Residue replacements in a minibinder against a putative restriction endonuclease

The target was a putative restriction endonuclease from Actinomycetes, possibly a single domain of it.

Target sequence: MTGELRDLDPPAGGWTTDDLDELPESHRRYELIDGTLVVSPSPTNVHQTLAARLGVALEDNCPPEYDVTQAVEIRVSKRRSFVPDLLVTTADAAAGQPAKFAPDDVHLVVEVVSPGEFDESVTTDEPWPVDVAISRITPRHFRPGSA

Starting minibinder: MKRYRYRFIDNGNGTVIPVIIEYSDNGEPKVSLYKPLDKEKARKLLEKLEKLGDDPELIRAREDIRRFLSR

All structures and outcomes below were computed, and no affinity was measured.

Round 1 combined R5V and I9M in the binder's first strand. R5 had no steady contact, while I9 packed against target V76, F82 and P103. Predicted affinity fell sharply. No reliable complex emerged, and neither replacement could be blamed separately.

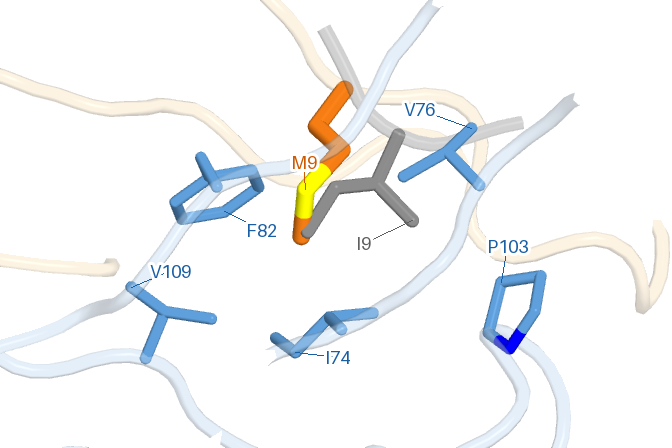
I9M (old side chain gray, new orange) overlaid on the earlier pose near target V76, F82 and P103 (blue). Only one of the repeated predictions is pictured each time, with dashes for its possible hydrogen bonds; some don't hold up in repeat predictions, and the text doesn't count them.

Round 2 tested R7V in the same strand, where arginine formed a salt bridge with target E31 and lay against F82. The variant ranked far lower, with its placement uncertain. Valine probably lacked both the reach and the charge for this site.

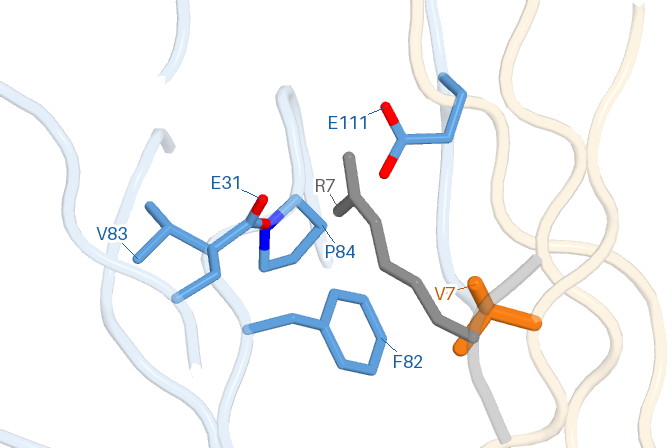
R7V overlaid on the earlier pose near target E31 and F82.

Round 3 made Y23R, L33H and K41M. Second-strand Y23 touched target V113, third-strand L33 packed among target L108, V110, V122 and T124, and first-helix K41 grazed target E126. Predicted binding was greatly reduced, leaving no dependable pose. A polar histidine in a largely hydrophobic site was one plausible cause.

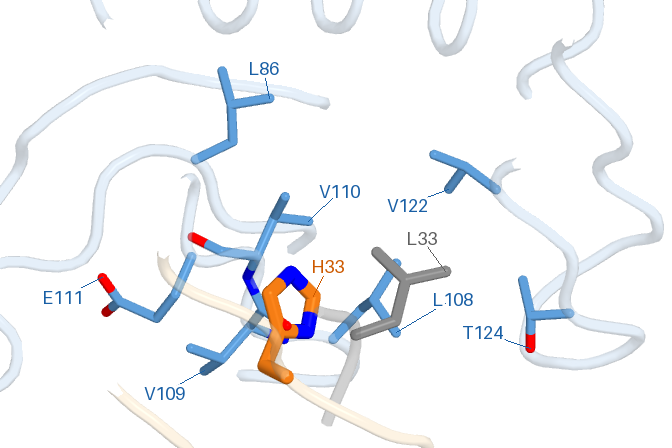
L33H overlaid on the earlier pose near target L108, V110 and V122.

Round 4 introduced K35E at a binder loop lysine that paired with target D125 and E126. The reversal was computed to be strongly unfavorable. No pose was resolved, but repulsion from those carboxylates was a likely explanation.

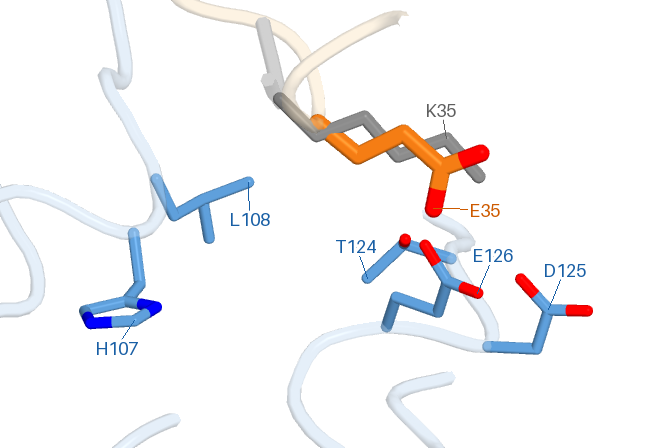
K35E overlaid on the earlier pose near target D125 and E126.

Round 5 paired R7Y, at the arginine bridging to target E31, with S24L, at a second-strand serine skimming target P115, G116 and E117. The variant was predicted to bind more weakly. Y7 still met target F82 and L24 packed against target P115, but the E31 salt bridge was gone, which may have outweighed the added packing.

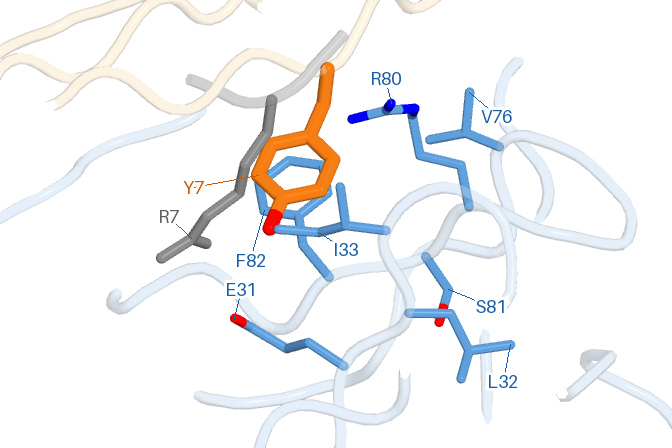
R7Y near target E31, I33 and F82.

Round 6 combined I21K, L33S and P36Y. Second-strand I21 lay against target E111 and V113, L33 occupied its hydrophobic site, and loop residue P36 touched target H107. Predicted affinity dropped steeply, and the binder could not be placed reliably. Serine may have left the leucine site underfilled, although the other replacements could have contributed.

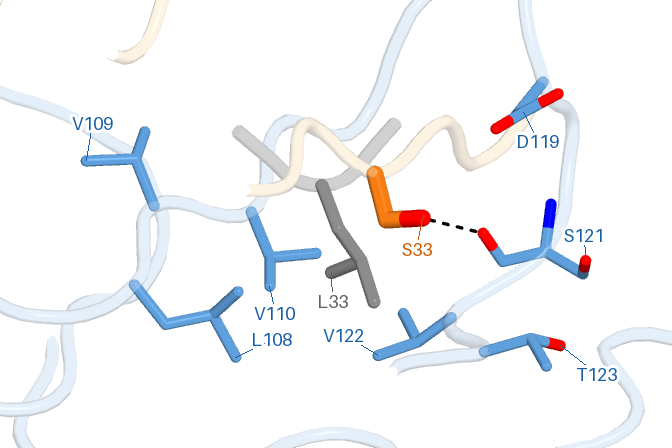
L33S near target L108, V110 and V122.

Round 7 tested D64Q in the binder's second helix, where aspartate formed a salt bridge with target R80. Predicted binding was reduced. Q64 only brushed target D34 and R80, suggesting that a neutral amide could not substitute for the charge pair.

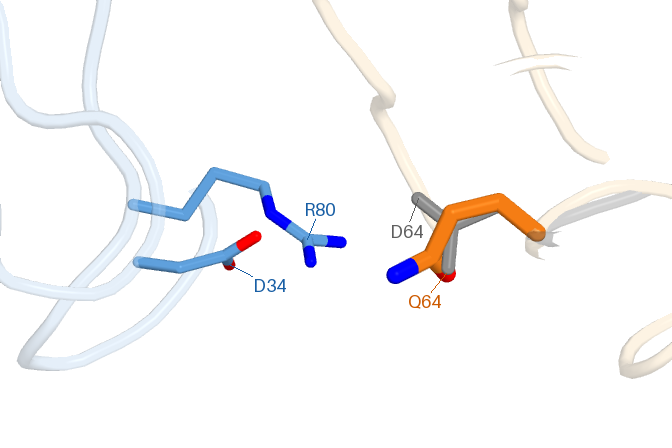
D64Q near target D34 and R80.

Round 8 made I17Y at a second-strand residue resting on target V109. The variant ranked far below the incumbent, still the starting design, and gave no trustworthy pose. The aromatic ring may have been too bulky there.

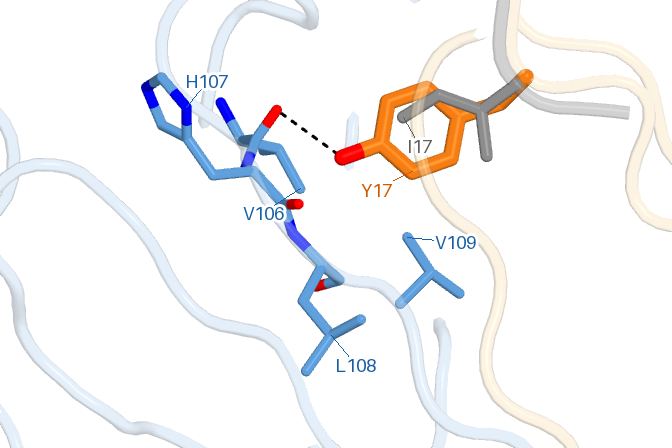
I17Y near target V106, H107 and V109.

Round 9 joined R7Y with Y23L, replacing the binder's partners for target E31 and V113. Predicted affinity fell. Y7 kept target F82 without the salt bridge, and L23 made no steady contact. Either loss could have mattered, though the result again pointed toward arginine at position 7.

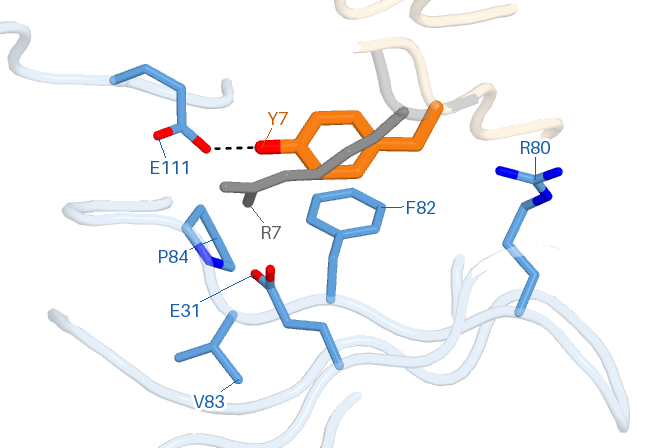
R7Y near target E31, F82 and E111.

Round 10 tested R5F alone, at the first-strand arginine lacking a steady target contact. It was computed to be highly unfavorable, with no credible pose. The contacts did not explain this result.

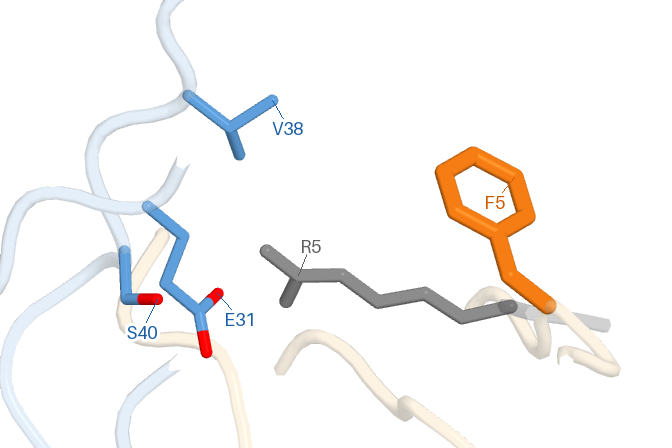
R5F overlaid on the earlier pose near target E31, V38 and S40.

Round 11 combined Y6L and S32I. First-strand Y6 grazed target I33, and third-strand S32 shared a backbone hydrogen bond with target E111. The variant was predicted to bind far more weakly and had no well-defined placement. Isoleucine could in principle keep that backbone bond, so the cause remained unclear.

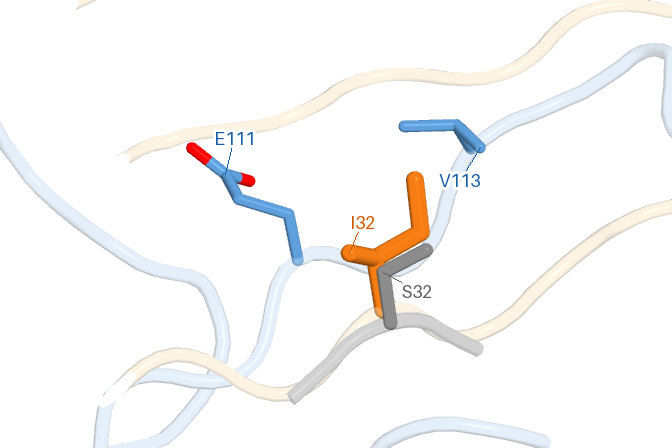
S32I near target E111 and V113.

Round 12 made I9M, N11F and Y34W. I9 packed against target V76, F82 and P103, and loop residue N11 skimmed target P103, D104 and V106. Third-strand Y34 bonded to the target V109 backbone and lay against V109 and E111. Predicted binding was essentially unchanged, and the incumbent stayed. M9 met target F82 and V109, F11 spread across target I74, F82, P103 and V106, and W34 kept only the backbone bond. The added packing may have been offset by losses, including the salt bridge from binder D64.

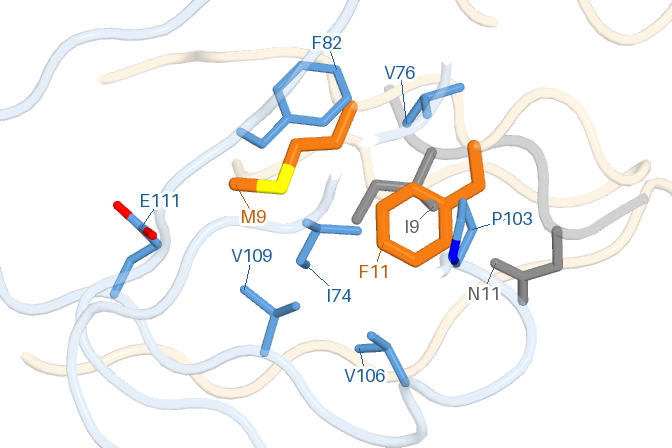
I9M and N11F near target I74, F82, P103 and V106.

Round 13 introduced P29N and K35V in the loops flanking the binder's third strand. P29 packed against target V46, L50 and F142, and K35 paired with target D125 and E126. Predicted affinity rose, and the variant became the incumbent. N29 lay along the target loop from S114 to F118, hydrogen-bonding to the P115 and G116 backbone, while V35 rested on target E126. The new bonds plausibly helped, though neither replacement was isolated. The lysine's salt bridges were dispensable here, consistent with repulsion in round 4.

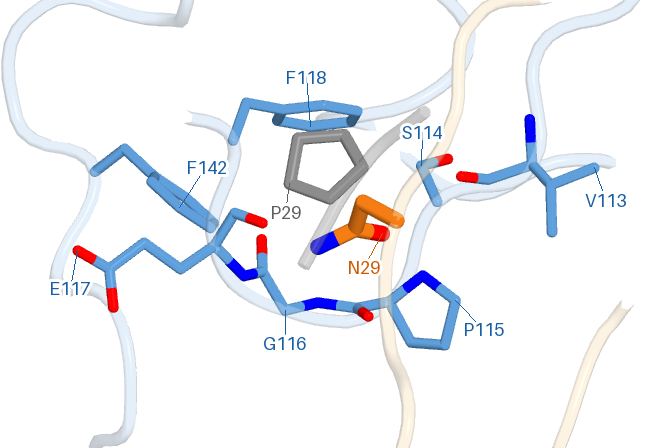
P29N near target S114, P115, G116 and F118.

Round 14 applied I9M and Y23L to this incumbent, in which I9 touched target V76, F82 and P103, and Y23 touched target V113. The variant ranked lower. M9 traded target P103 for I74, L23 hardly reached V113, and binder N11 and N29 each lost hydrogen bonding. As in round 9, leucine seemed to cover V113 poorly, but its share of the loss was unknown.

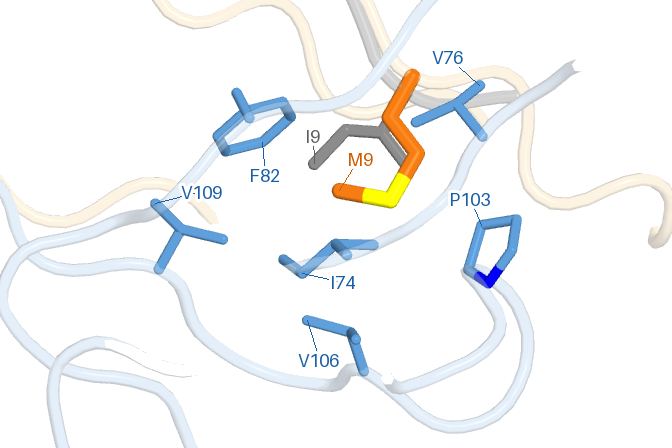
I9M near target I74, V76, F82 and P103.

Round 15 tested N11R, at a loop asparagine now hydrogen-bonded to the target P103 backbone. Predicted binding improved, and the replacement was carried forward. R11 packed against target P103 and D104 and bonded to the backbone of D104 and V106. Its length and multiple donors probably suited the exposed carbonyls there.

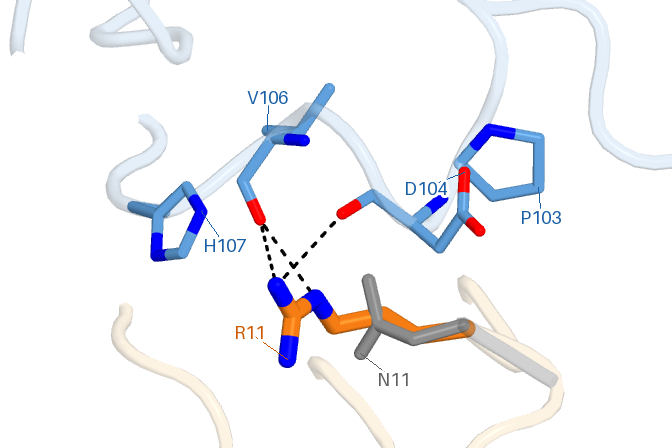
N11R near target P103, D104 and V106.

Round 16 combined F8N, L33Q and P36Y. First-strand F8 grazed target V76 and R80, L33 sat among target V110, V122, T123 and T124, and P36 touched target H107. The set was computed to be strongly unfavorable and yielded no reliable complex. Every polar residue tried at position 33 had now accompanied a large predicted loss, though always alongside other replacements.

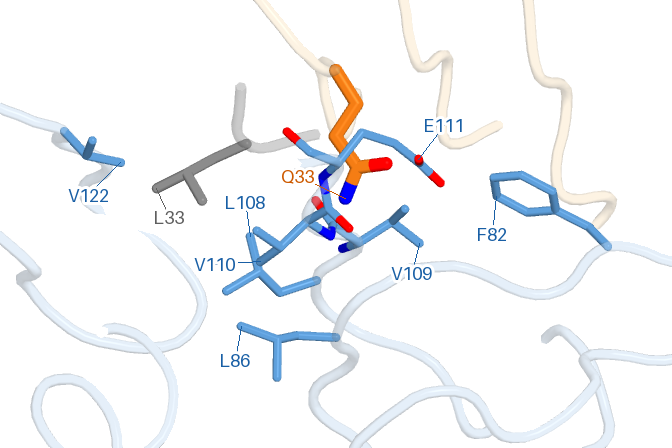
L33Q overlaid on the earlier pose near target L108, V110 and V122.

Round 17 made I21T, N29S and V31I. I21 lay against target E111, N29 now only skimmed target V113 through G116, and third-strand V31 packed against target L50, V122 and I134. The variant was predicted to bind more tightly and replaced the incumbent. S29 hydrogen-bonded to the backbone of target P115 and G116, I31 reached target L50, L54, F118 and V122, and T21 made only glancing contact. Binder R5 also gained a salt bridge with target E31. A closer loop fit and fuller hydrophobic packing were plausible, inseparable contributors.

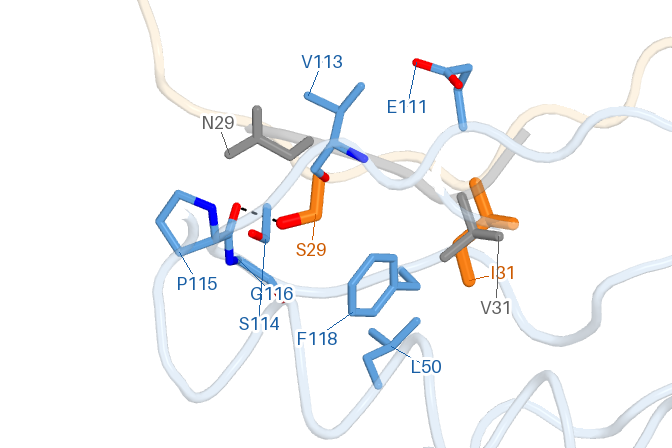
V31I and N29S near target L50, P115, G116 and F118.

Round 18 tested R11I, where arginine packed against target P103 and D104 and hydrogen-bonded to D104, V106 and H107. Predicted affinity fell sharply. I11 retained only P103, apparently offering neither the hydrogen bonds of arginine nor the broad packing of phenylalanine in round 12.

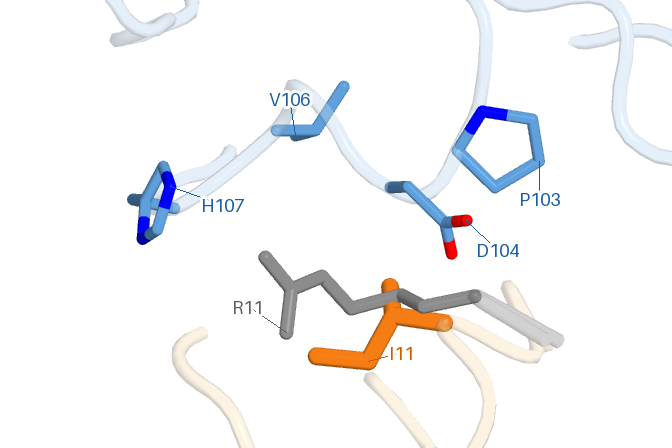
R11I near target P103, D104, V106 and H107.

Round 19 paired Y34A with R67E. Y34 bonded to the target V109 backbone and packed against V109 and E111, while second-helix R67 sat near the like-charged target R80. Predicted binding was about the same, so the incumbent stayed. A34 kept the backbone bond, and E67 found no steady partner. The tyrosine ring may have mattered little, or its loss may have been balanced by relief of repulsion.

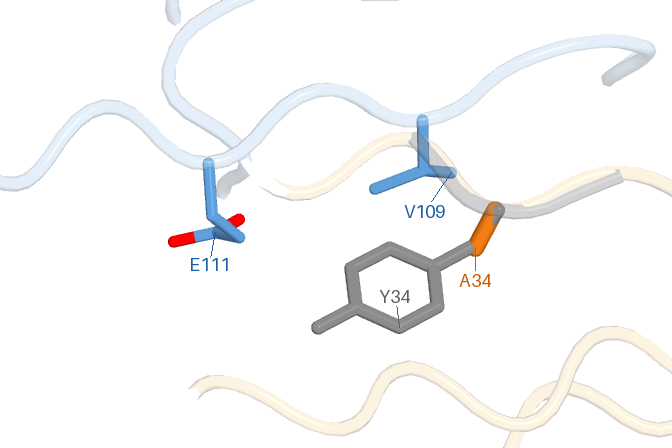
Y34A near target V109 and E111.

The best design was that of round 17, carrying N11R, I21T, P29S, V31I and K35V. It ranked far higher than the start, with a confidently predicted interface.

Final sequence: MKRYRYRFIDRGNGTVIPVITEYSDNGESKISLYVPLDKEKARKLLEKLEKLGDDPELIRAREDIRRFLSR

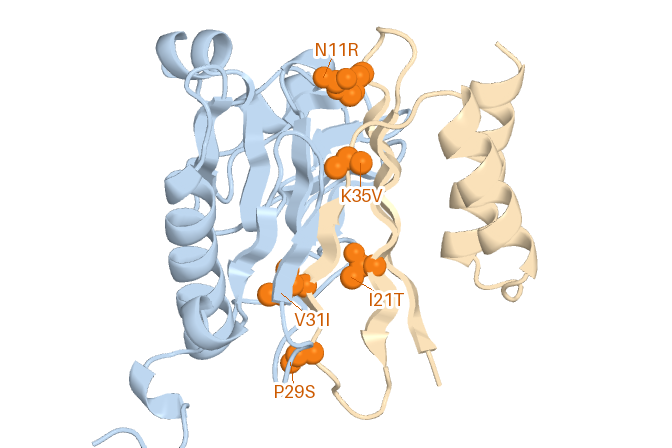
The final complex, with the target pale blue, the binder pale orange and side chains differing from the start as orange spheres.

Overall, the predictions favored a binder strand whose K30, S32 and Y34 paired through the backbone with target V113, E111 and V109. Aliphatic side chains at binder positions 31 and 33 filled the hydrophobic surface around target L50, L54, V110 and V122, while binder I9, I17 and Y23 covered target F82, V106 and V113. Among polar groups, the predictions favored arginine at 5 and 7 facing target E31, arginine at 11 for the backbone near target D104, and aspartate at 64 opposite target R80. Serine at 29 appeared to suit the target P115 loop. Single replacements argued against a hydrophobic residue at 5, valine at 7, isoleucine at 11, tyrosine at 17, glutamate at 35 and loss of the charge at 64. Polar residues at 33 also looked best avoided, on evidence from combined replacements only.